# Nanobody design against a DUF3024 domain-containing protein

The target was a DUF3024 domain-containing protein from Alphaproteobacteria.

Target sequence: MYDLRMLYDETVARIEAFDDANGGGVGSYKNKGSCHLYLLETEAPIARLKPTGNGDEVRLGYWSHRRKWEDIDDMGGVVMPLDDALEFIANEAIFWTWT

Starting nanobody, numbered sequentially along the chain: QVQLVESGGGLVQAGGSLRLSCVVSGSISRTSIVGWYRQAPGKQRELVAAIGSGGGTNYVDSVKGRFTISKDNAKKTVYLQMNSLKPEDTADYFCNLRQAFRPSVQVWGQGTQVTVSS

In silico complex, binder last:
Amino acid sequence: MYDLRMLYDETVARIEAFDDANGGGVGSYKNKGSCHLYLLETEAPIARLKPTGNGDEVRLGYWSHRRKWEDIDDMGGVVMPLDDALEFIANEAIFWTWT
Amino acid sequence: QVQLVESGGGLVQAGGSLRLSCVVSGSISRTSIVGWYRQAPGKQRELVAAIGSGGGTNYVDSVKGRFTISKDNAKKTVYLQMNSLKPEDTADYFCNLRQAFRPSVQVWGQGTQVTVSS
């Protein structure tokens, strides 16, 4: 029996569970330590979750109309635990309106 | 079934103000995003502003500082306050409701015309 933990990524699994709970339609992948969220239908980028190194805290980025990743604010970005970040993404227009 | 009814359009002189209203009948969910879009003759429909359930707003650059999107949850109404209007703001303005995670699932209003004379 393979050790299935070697294939498991907890952050990706948590994102997938959150997506399933909210209707589905979002994919994710790892890139250089960050998790990138995208629309499955269009492959349009939604959010970038960059680990801070402190627990499950992530720094949020969004895909802007300037076609680049930008921070939510000018004061060093928005940082929160992963579940809070996912809920924030679900509730805030900025992640969905440029996609 | 969700329906959107816009109102508040009209004819206004350049430099003037209008407030558009979008009344939502039916359920609004925590993942709902309500937006104002506009379409001038011969042009594609474009985003103007959007507001999510969390209250965060988002604007196209050409209206920043002049337009404000807001909501009244009790009245199930989303507003677009348009100040310092310019002739290039002339368009048909549409309310849209879409869902995070599944943004292709959306509803449009009938539109309300805004005409800005010079």

Every structure and every effect on binding described here was predicted by computation, not measured.

## CDR2 beside the target's Asn91

The first design placed histidine at Ser53 and asparagine at Gly55, both in CDR2, and the pair was predicted to strengthen binding. Ser53 had made a side-chain hydrogen bond and a backbone-to-backbone one with the target's Asn91. Histidine kept the backbone bond and laid its ring against that residue, while Asn55, like the glycine, only grazed the target's Glu92. The ring may have added useful contact area, but neither substitution was tested alone. This design became the incumbent, the best so far and the basis for further substitutions.

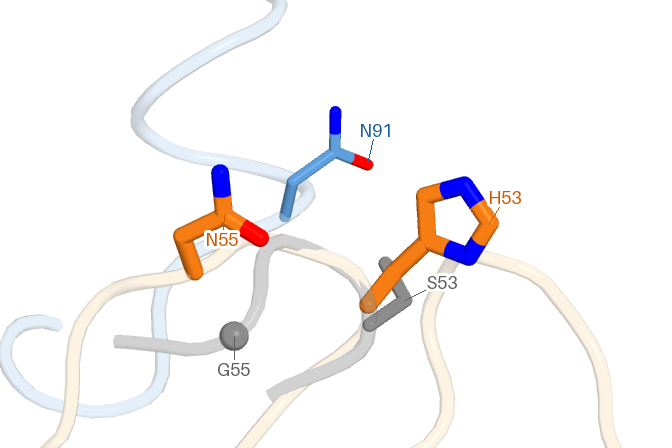
Histidine for Ser53 and asparagine for Gly55 near Asn91, with old side chains gray, new ones orange and target residues blue. Only one of the repeated predictions is pictured each time, with dashes for its possible hydrogen bonds; the discussion ignores those that don't recur across predictions.

## CDR3 and its neighbors on the target

Valine in place of Pro103 left predicted binding essentially unchanged. Proline had rested on the target's Leu39, and valine touched both Leu39 and Trp96. One small nonpolar side chain apparently served as well as the other, and the incumbent stood.

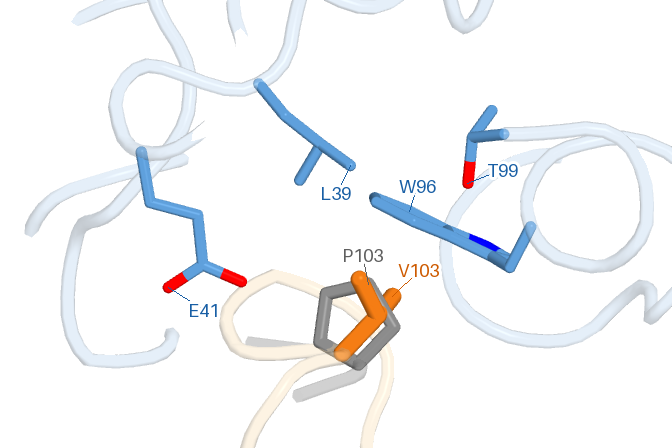
Valine for Pro103, with the target's Leu39, Glu41, Trp96 and Thr99.

Methionine in place of Phe101 was computed to be strongly unfavorable and was discarded. The phenyl ring had nestled among the target's Phe18, Asp19, Asn22, Val26, Ala90 and Trp96, whereas the methionine design could not be placed reliably on the target. Methionine is also hydrophobic, but it is narrow and flexible, so this site probably depended on a broad, rigid ring.

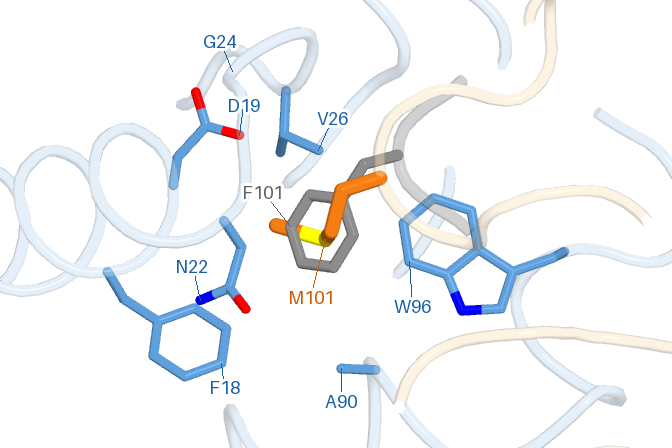
Methionine for Phe101, among target residues including Phe18, Val26, Ala90 and Trp96.

With asparagine in place of Ser104, the computed effect was neutral. Both small polar side chains hydrogen-bonded to the target's Glu41, so the interface changed little and serine stayed.

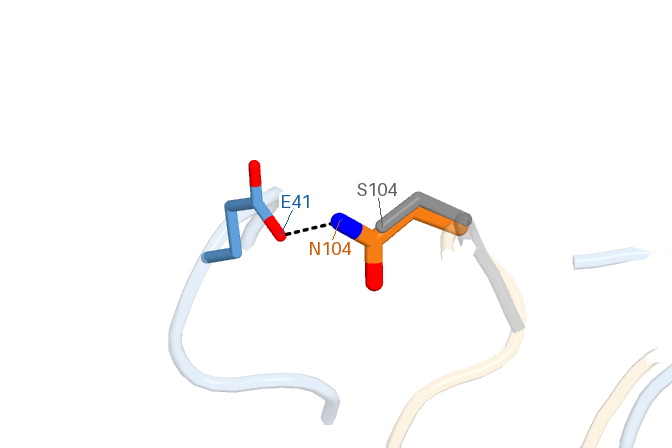
Asparagine for Ser104, beside the target's Glu41.

## CDR2 and the target's Ile94 and Trp98

Isoleucine in place of Asn58 was predicted to strengthen binding. Asparagine had lain against the target's Ile94 and Trp98 and hydrogen-bonded to Thr97. Isoleucine gave up that bond but made close contact with all of these residues and with Ala93. A nonpolar side chain likely suited this mostly hydrophobic patch better than an amide, which is costly to strip of water. Although the binder's framework residue Asp61 lost its hydrogen bond to the target's His65, this design became the incumbent.

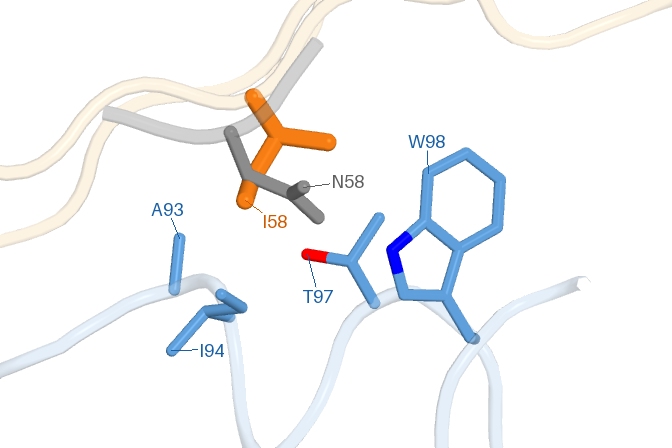
Isoleucine for Asn58, with the target's Ala93, Ile94, Thr97 and Trp98.

## CDR3 and CDR1 near the target's Asn22 and Gly23

Serine in place of Arg102, in CDR3, made no appreciable difference to predicted binding. It preserved arginine's hydrogen bond to the backbone of the target's Gly23, though not the packing against that residue. The binder's Phe101 gained a backbone bond to the target's Gly25, while the binder's Ser104 lost one to Glu41. These changes may have canceled, and arginine was retained.

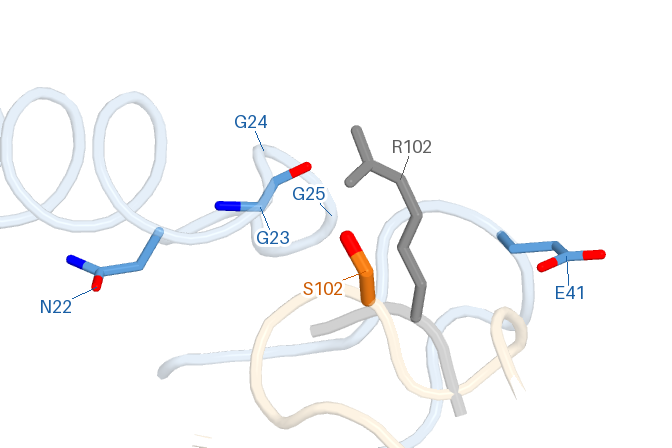
Serine for Arg102, with the target's Asn22, Gly23, Gly24, Gly25 and Glu41.

The next design had isoleucine in place of Arg30 in CDR1 and proline in place of Ala100 in CDR3, and it was predicted to weaken binding sharply. Arginine had formed a hydrogen bond with the target's Asn22 and a salt bridge with Glu87, while isoleucine found no lasting contact. Proline still touched the target's Trp96, as alanine had, but the binder's Ser104 lost its hydrogen bonding to Glu41. Either the missing charge or a proline-constrained loop could have been responsible, and both substitutions were dropped.

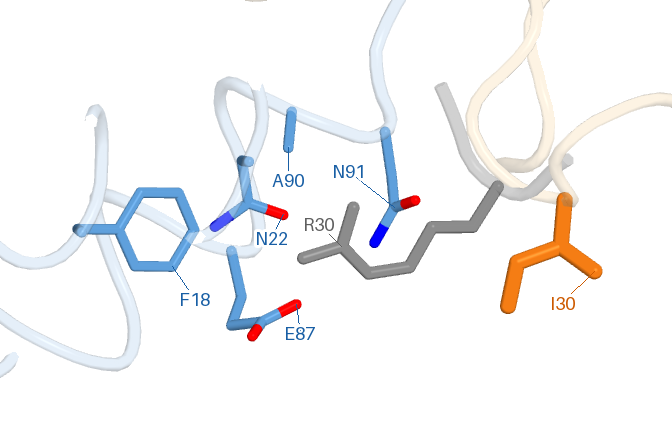
Isoleucine for Arg30, with target residues including Asn22 and Glu87.

## CDR2 and the target's Phe88 to Thr97

Leucine in place of Gly56 was computed to be favorable. Glycine had offered only a backbone hydrogen bond to the target's Glu92. Leucine kept it and settled its side chain against Phe88 and Glu92, so the gain plausibly came from covering more nonpolar surface without sacrificing the existing bond. This design took over as the incumbent.

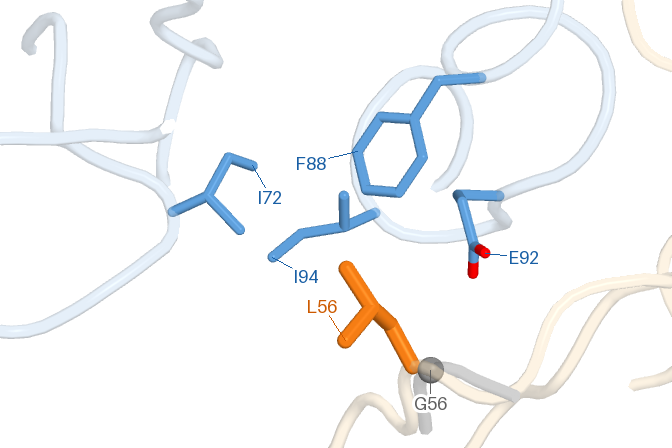
Leucine for Gly56, with the target's Ile72, Phe88, Glu92 and Ile94.

Valine in place of Ile33 in CDR1, together with glycine in place of Ala50 in CDR2, was predicted to weaken binding. Valine still met the target's Ala93 and Trp96. Alanine had brushed Ala93 and Thr97, and glycine brushed only Ala93. Each substitution removed a carbon, perhaps loosening the fit, and a new hydrogen bond from the binder's Arg30 to the target's Asn91 did not make up the difference. The incumbent was kept.

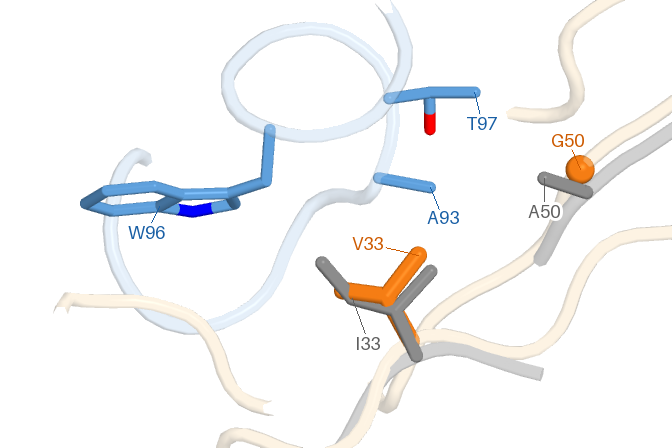
Valine for Ile33 and glycine for Ala50, with the target's Ala93, Trp96 and Thr97.

## CDR2, CDR3 and CDR1 near the target's glutamates

Combining proline in place of Leu56 with aspartate in place of Ser104 was computed to be highly unfavorable. No trustworthy arrangement of the complex emerged, so any explanation rests on the incumbent's structure. Proline lacks a backbone amide hydrogen and could have disrupted the bond to the target's Glu92, as well as the fit against Phe88. Aspartate could have been repelled by the target's Glu41, which Ser104 by then only skimmed. Neither was kept.

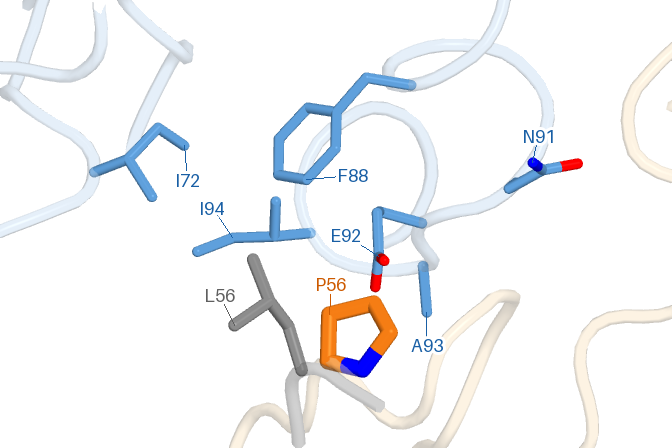
Proline for Leu56, laid onto the earlier design's pose, with target residues including Phe88 and Glu92.

Glycine in place of Ser104 had little computed effect. The faint contact with the target's Glu41 disappeared, suggesting that the serine side chain had contributed little. The incumbent remained.

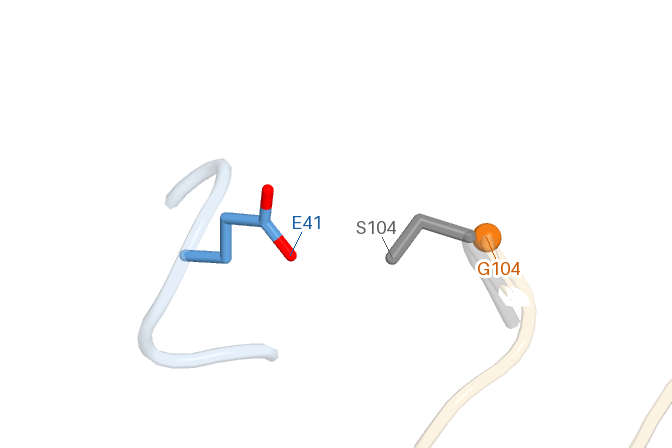
Glycine for Ser104, near the target's Glu41.

In CDR1, tyrosine in place of Arg30 and tryptophan in place of Thr31 were together predicted to weaken binding greatly. The modelling gave no dependable position for this binder. Tyrosine could not reproduce arginine's salt bridge with the target's Glu87, and tryptophan may have been too bulky where threonine had lightly touched Asn22 and Ala90. Their effects could not be separated, and the design was set aside.

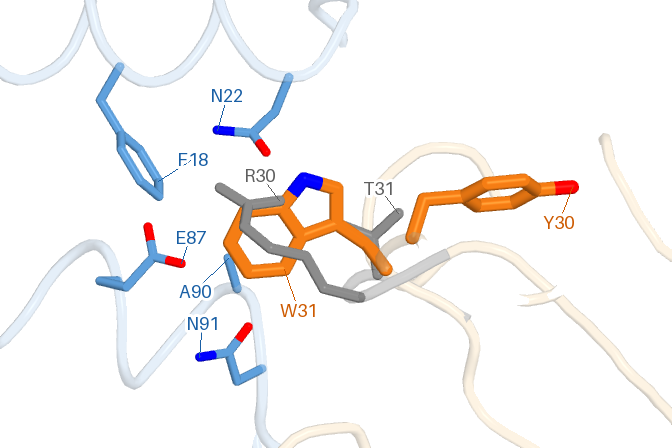
Tyrosine for Arg30 and tryptophan for Thr31, laid onto the earlier design's pose, with target residues including Asn22, Glu87 and Ala90.

## Binder positions 56 and 58

Serine in place of Leu56, paired with tyrosine in place of Ile58, was computed to be markedly unfavorable. Serine hydrogen-bonded to the target's Glu92 through both backbone and side chain but lost leucine's contact with Phe88. Tyrosine touched the target's Ile94 and Thr97 and hydrogen-bonded to His65, giving up Ala93 and Trp98. Elsewhere, the binder's Asp61 formed a salt bridge with the target's Arg66, and the binder's Arg98 bonded to the target's Thr99. The added polar contacts apparently could not repay the lost hydrophobic fit, and the incumbent held.

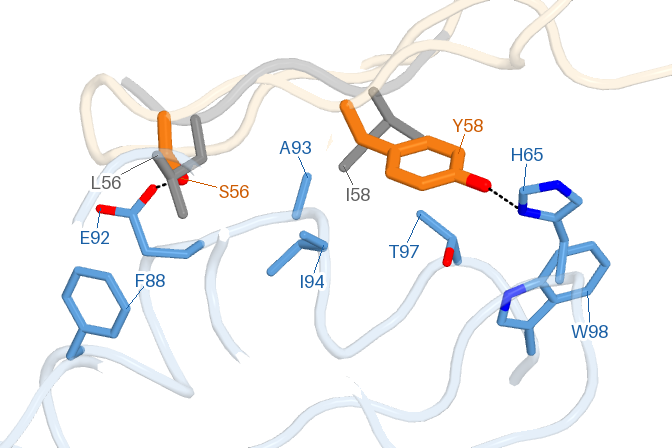
Tyrosine for Ile58 and serine for Leu56, with target residues including His65, Phe88, Glu92 and Trp98.

On its own, serine in place of Ile58 was predicted to weaken binding. It touched and hydrogen-bonded to the target's Thr97 but no longer reached Ala93, Ile94 or Trp98, probably leaving that patch poorly covered. The binder's Ala50 made firmer contact with Thr97, while the binder's Lys64 came near the target's Arg66, a like charge. Isoleucine stayed.

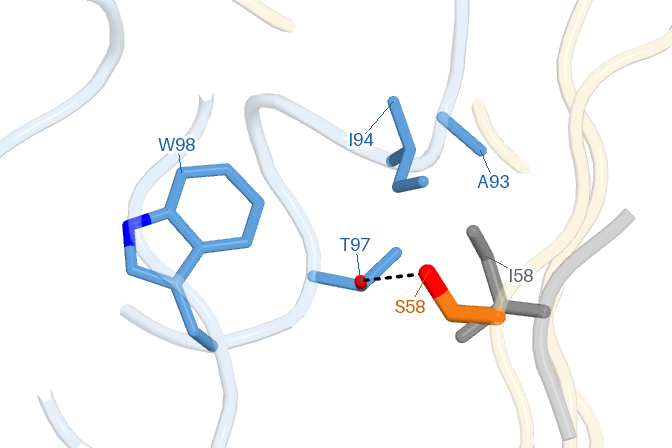
Serine for Ile58, with the target's Ala93, Ile94, Thr97 and Trp98.

## CDR2 and CDR3 from the target's Leu39 to Trp98

A design with alanine in place of both Ile51 in CDR2 and Pro103 in CDR3 was computed to be unfavorable and was not adopted. Position 51 grazed the target's Ala93 before and after. Ala103 touched the target's Trp96 instead of Leu39, and the binder's Arg30 gained a hydrogen bond to Asn91. Losing Leu39 may have mattered, since proline and valine had both reached it, but shortening Ile51 could also have unsettled the nanobody's own packing.

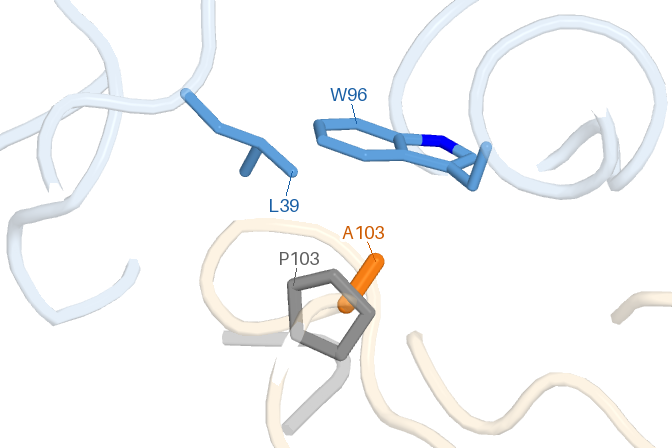
Alanine for Pro103, with the target's Leu39 and Trp96.

Restoring asparagine in place of Ile58 was predicted to weaken binding. The original contacts with the target's Ile94 and Trp98 and hydrogen bond to Thr97 were present, but Ala93 was out of reach. The binder's Ala50 pressed against Thr97, and its Asp61 met the target's His65 and formed a salt bridge with Arg66. The nonpolar isoleucine still appeared to suit the site better, now with Leu56 nearby, and was retained.

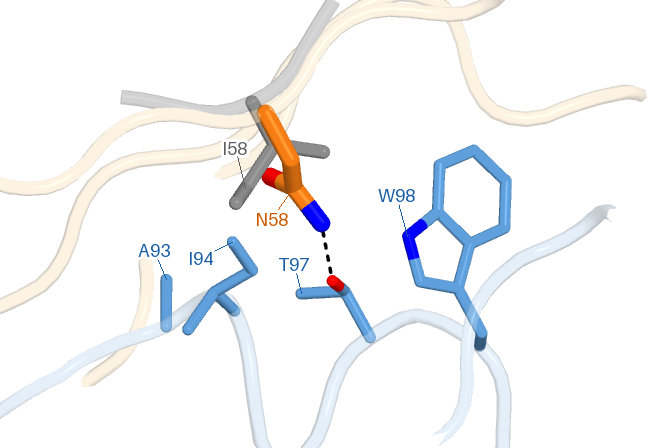
Asparagine for Ile58, with the target's Ala93, Ile94, Thr97 and Trp98.

Aspartate in place of Gly54 and leucine in place of Tyr59, both in CDR2, were predicted to weaken binding severely. Glycine's backbone bond with the target's Asn91 vanished, and aspartate sat against the similarly charged Glu92. The binder's Asn55 also lost a backbone bond it had been making to Glu92, while Leu59 lacked tyrosine's slight contact with the target's Trp98. Repulsion and a disturbed turn were plausible causes, though the leucine may have contributed. The incumbent was unchanged.

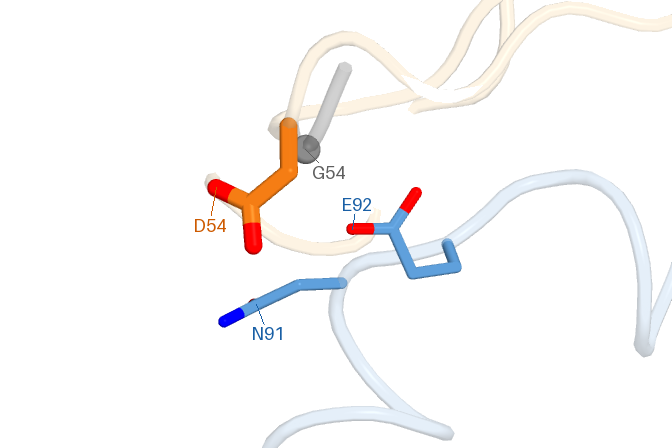
Aspartate for Gly54, with the target's Asn91 and Glu92.

## The whole interface

The best design carried His53, Asn55, Leu56 and Ile58, all in CDR2. It was predicted to bind much more strongly than the starting nanobody, and its interface was modelled with confidence.

Final sequence: QVQLVESGGGLVQAGGSLRLSCVVSGSISRTSIVGWYRQAPGKQRELVAAIGHGNLTIYVDSVKGRFTISKDNAKKTVYLQMNSLKPEDTADYFCNLRQAFRPSVQVWGQGTQVTVSS

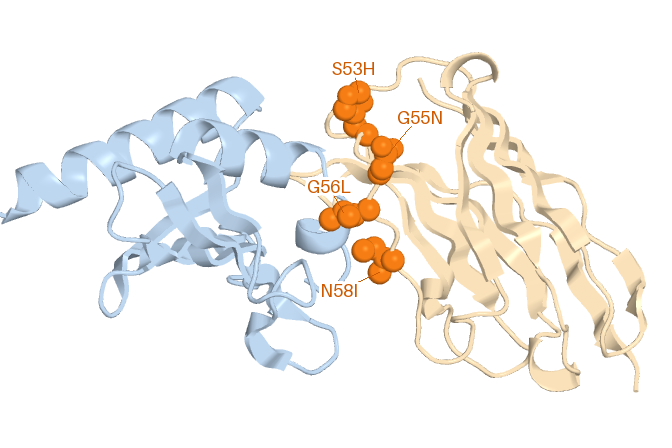
The final complex, with the target pale blue, the binder pale orange and side chains that differ from the start as orange spheres.

Against this target, the predictions favored hydrophobic side chains of the right shape: phenylalanine at binder position 101 among the target's Phe18, Val26, Ala90 and Trp96, leucine at 56 against Phe88, and isoleucine at 58 across Ala93, Ile94, Thr97 and Trp98. They also favored a CDR2 backbone able to hydrogen-bond to the target's Asn91 and Glu92, as in the stretch from His53 to Leu56.

Evidence from paired substitutions was less certain, but it supported keeping the binder's Arg30 opposite the target's Glu87, Gly54 in the turn, and Ile33 and Ala50 at their original size. Binder position 103 accepted proline or valine against the target's Leu39, while 102 tolerated serine and 104 tolerated asparagine or glycine.

The predictions disfavored methionine at binder position 101 and polar side chains at 58, even when these made hydrogen bonds. More tentatively, they argued against acidic residues near the target's Glu92 or Glu41, proline at binder positions 56 or 100, and bulky aromatics at 30 and 31.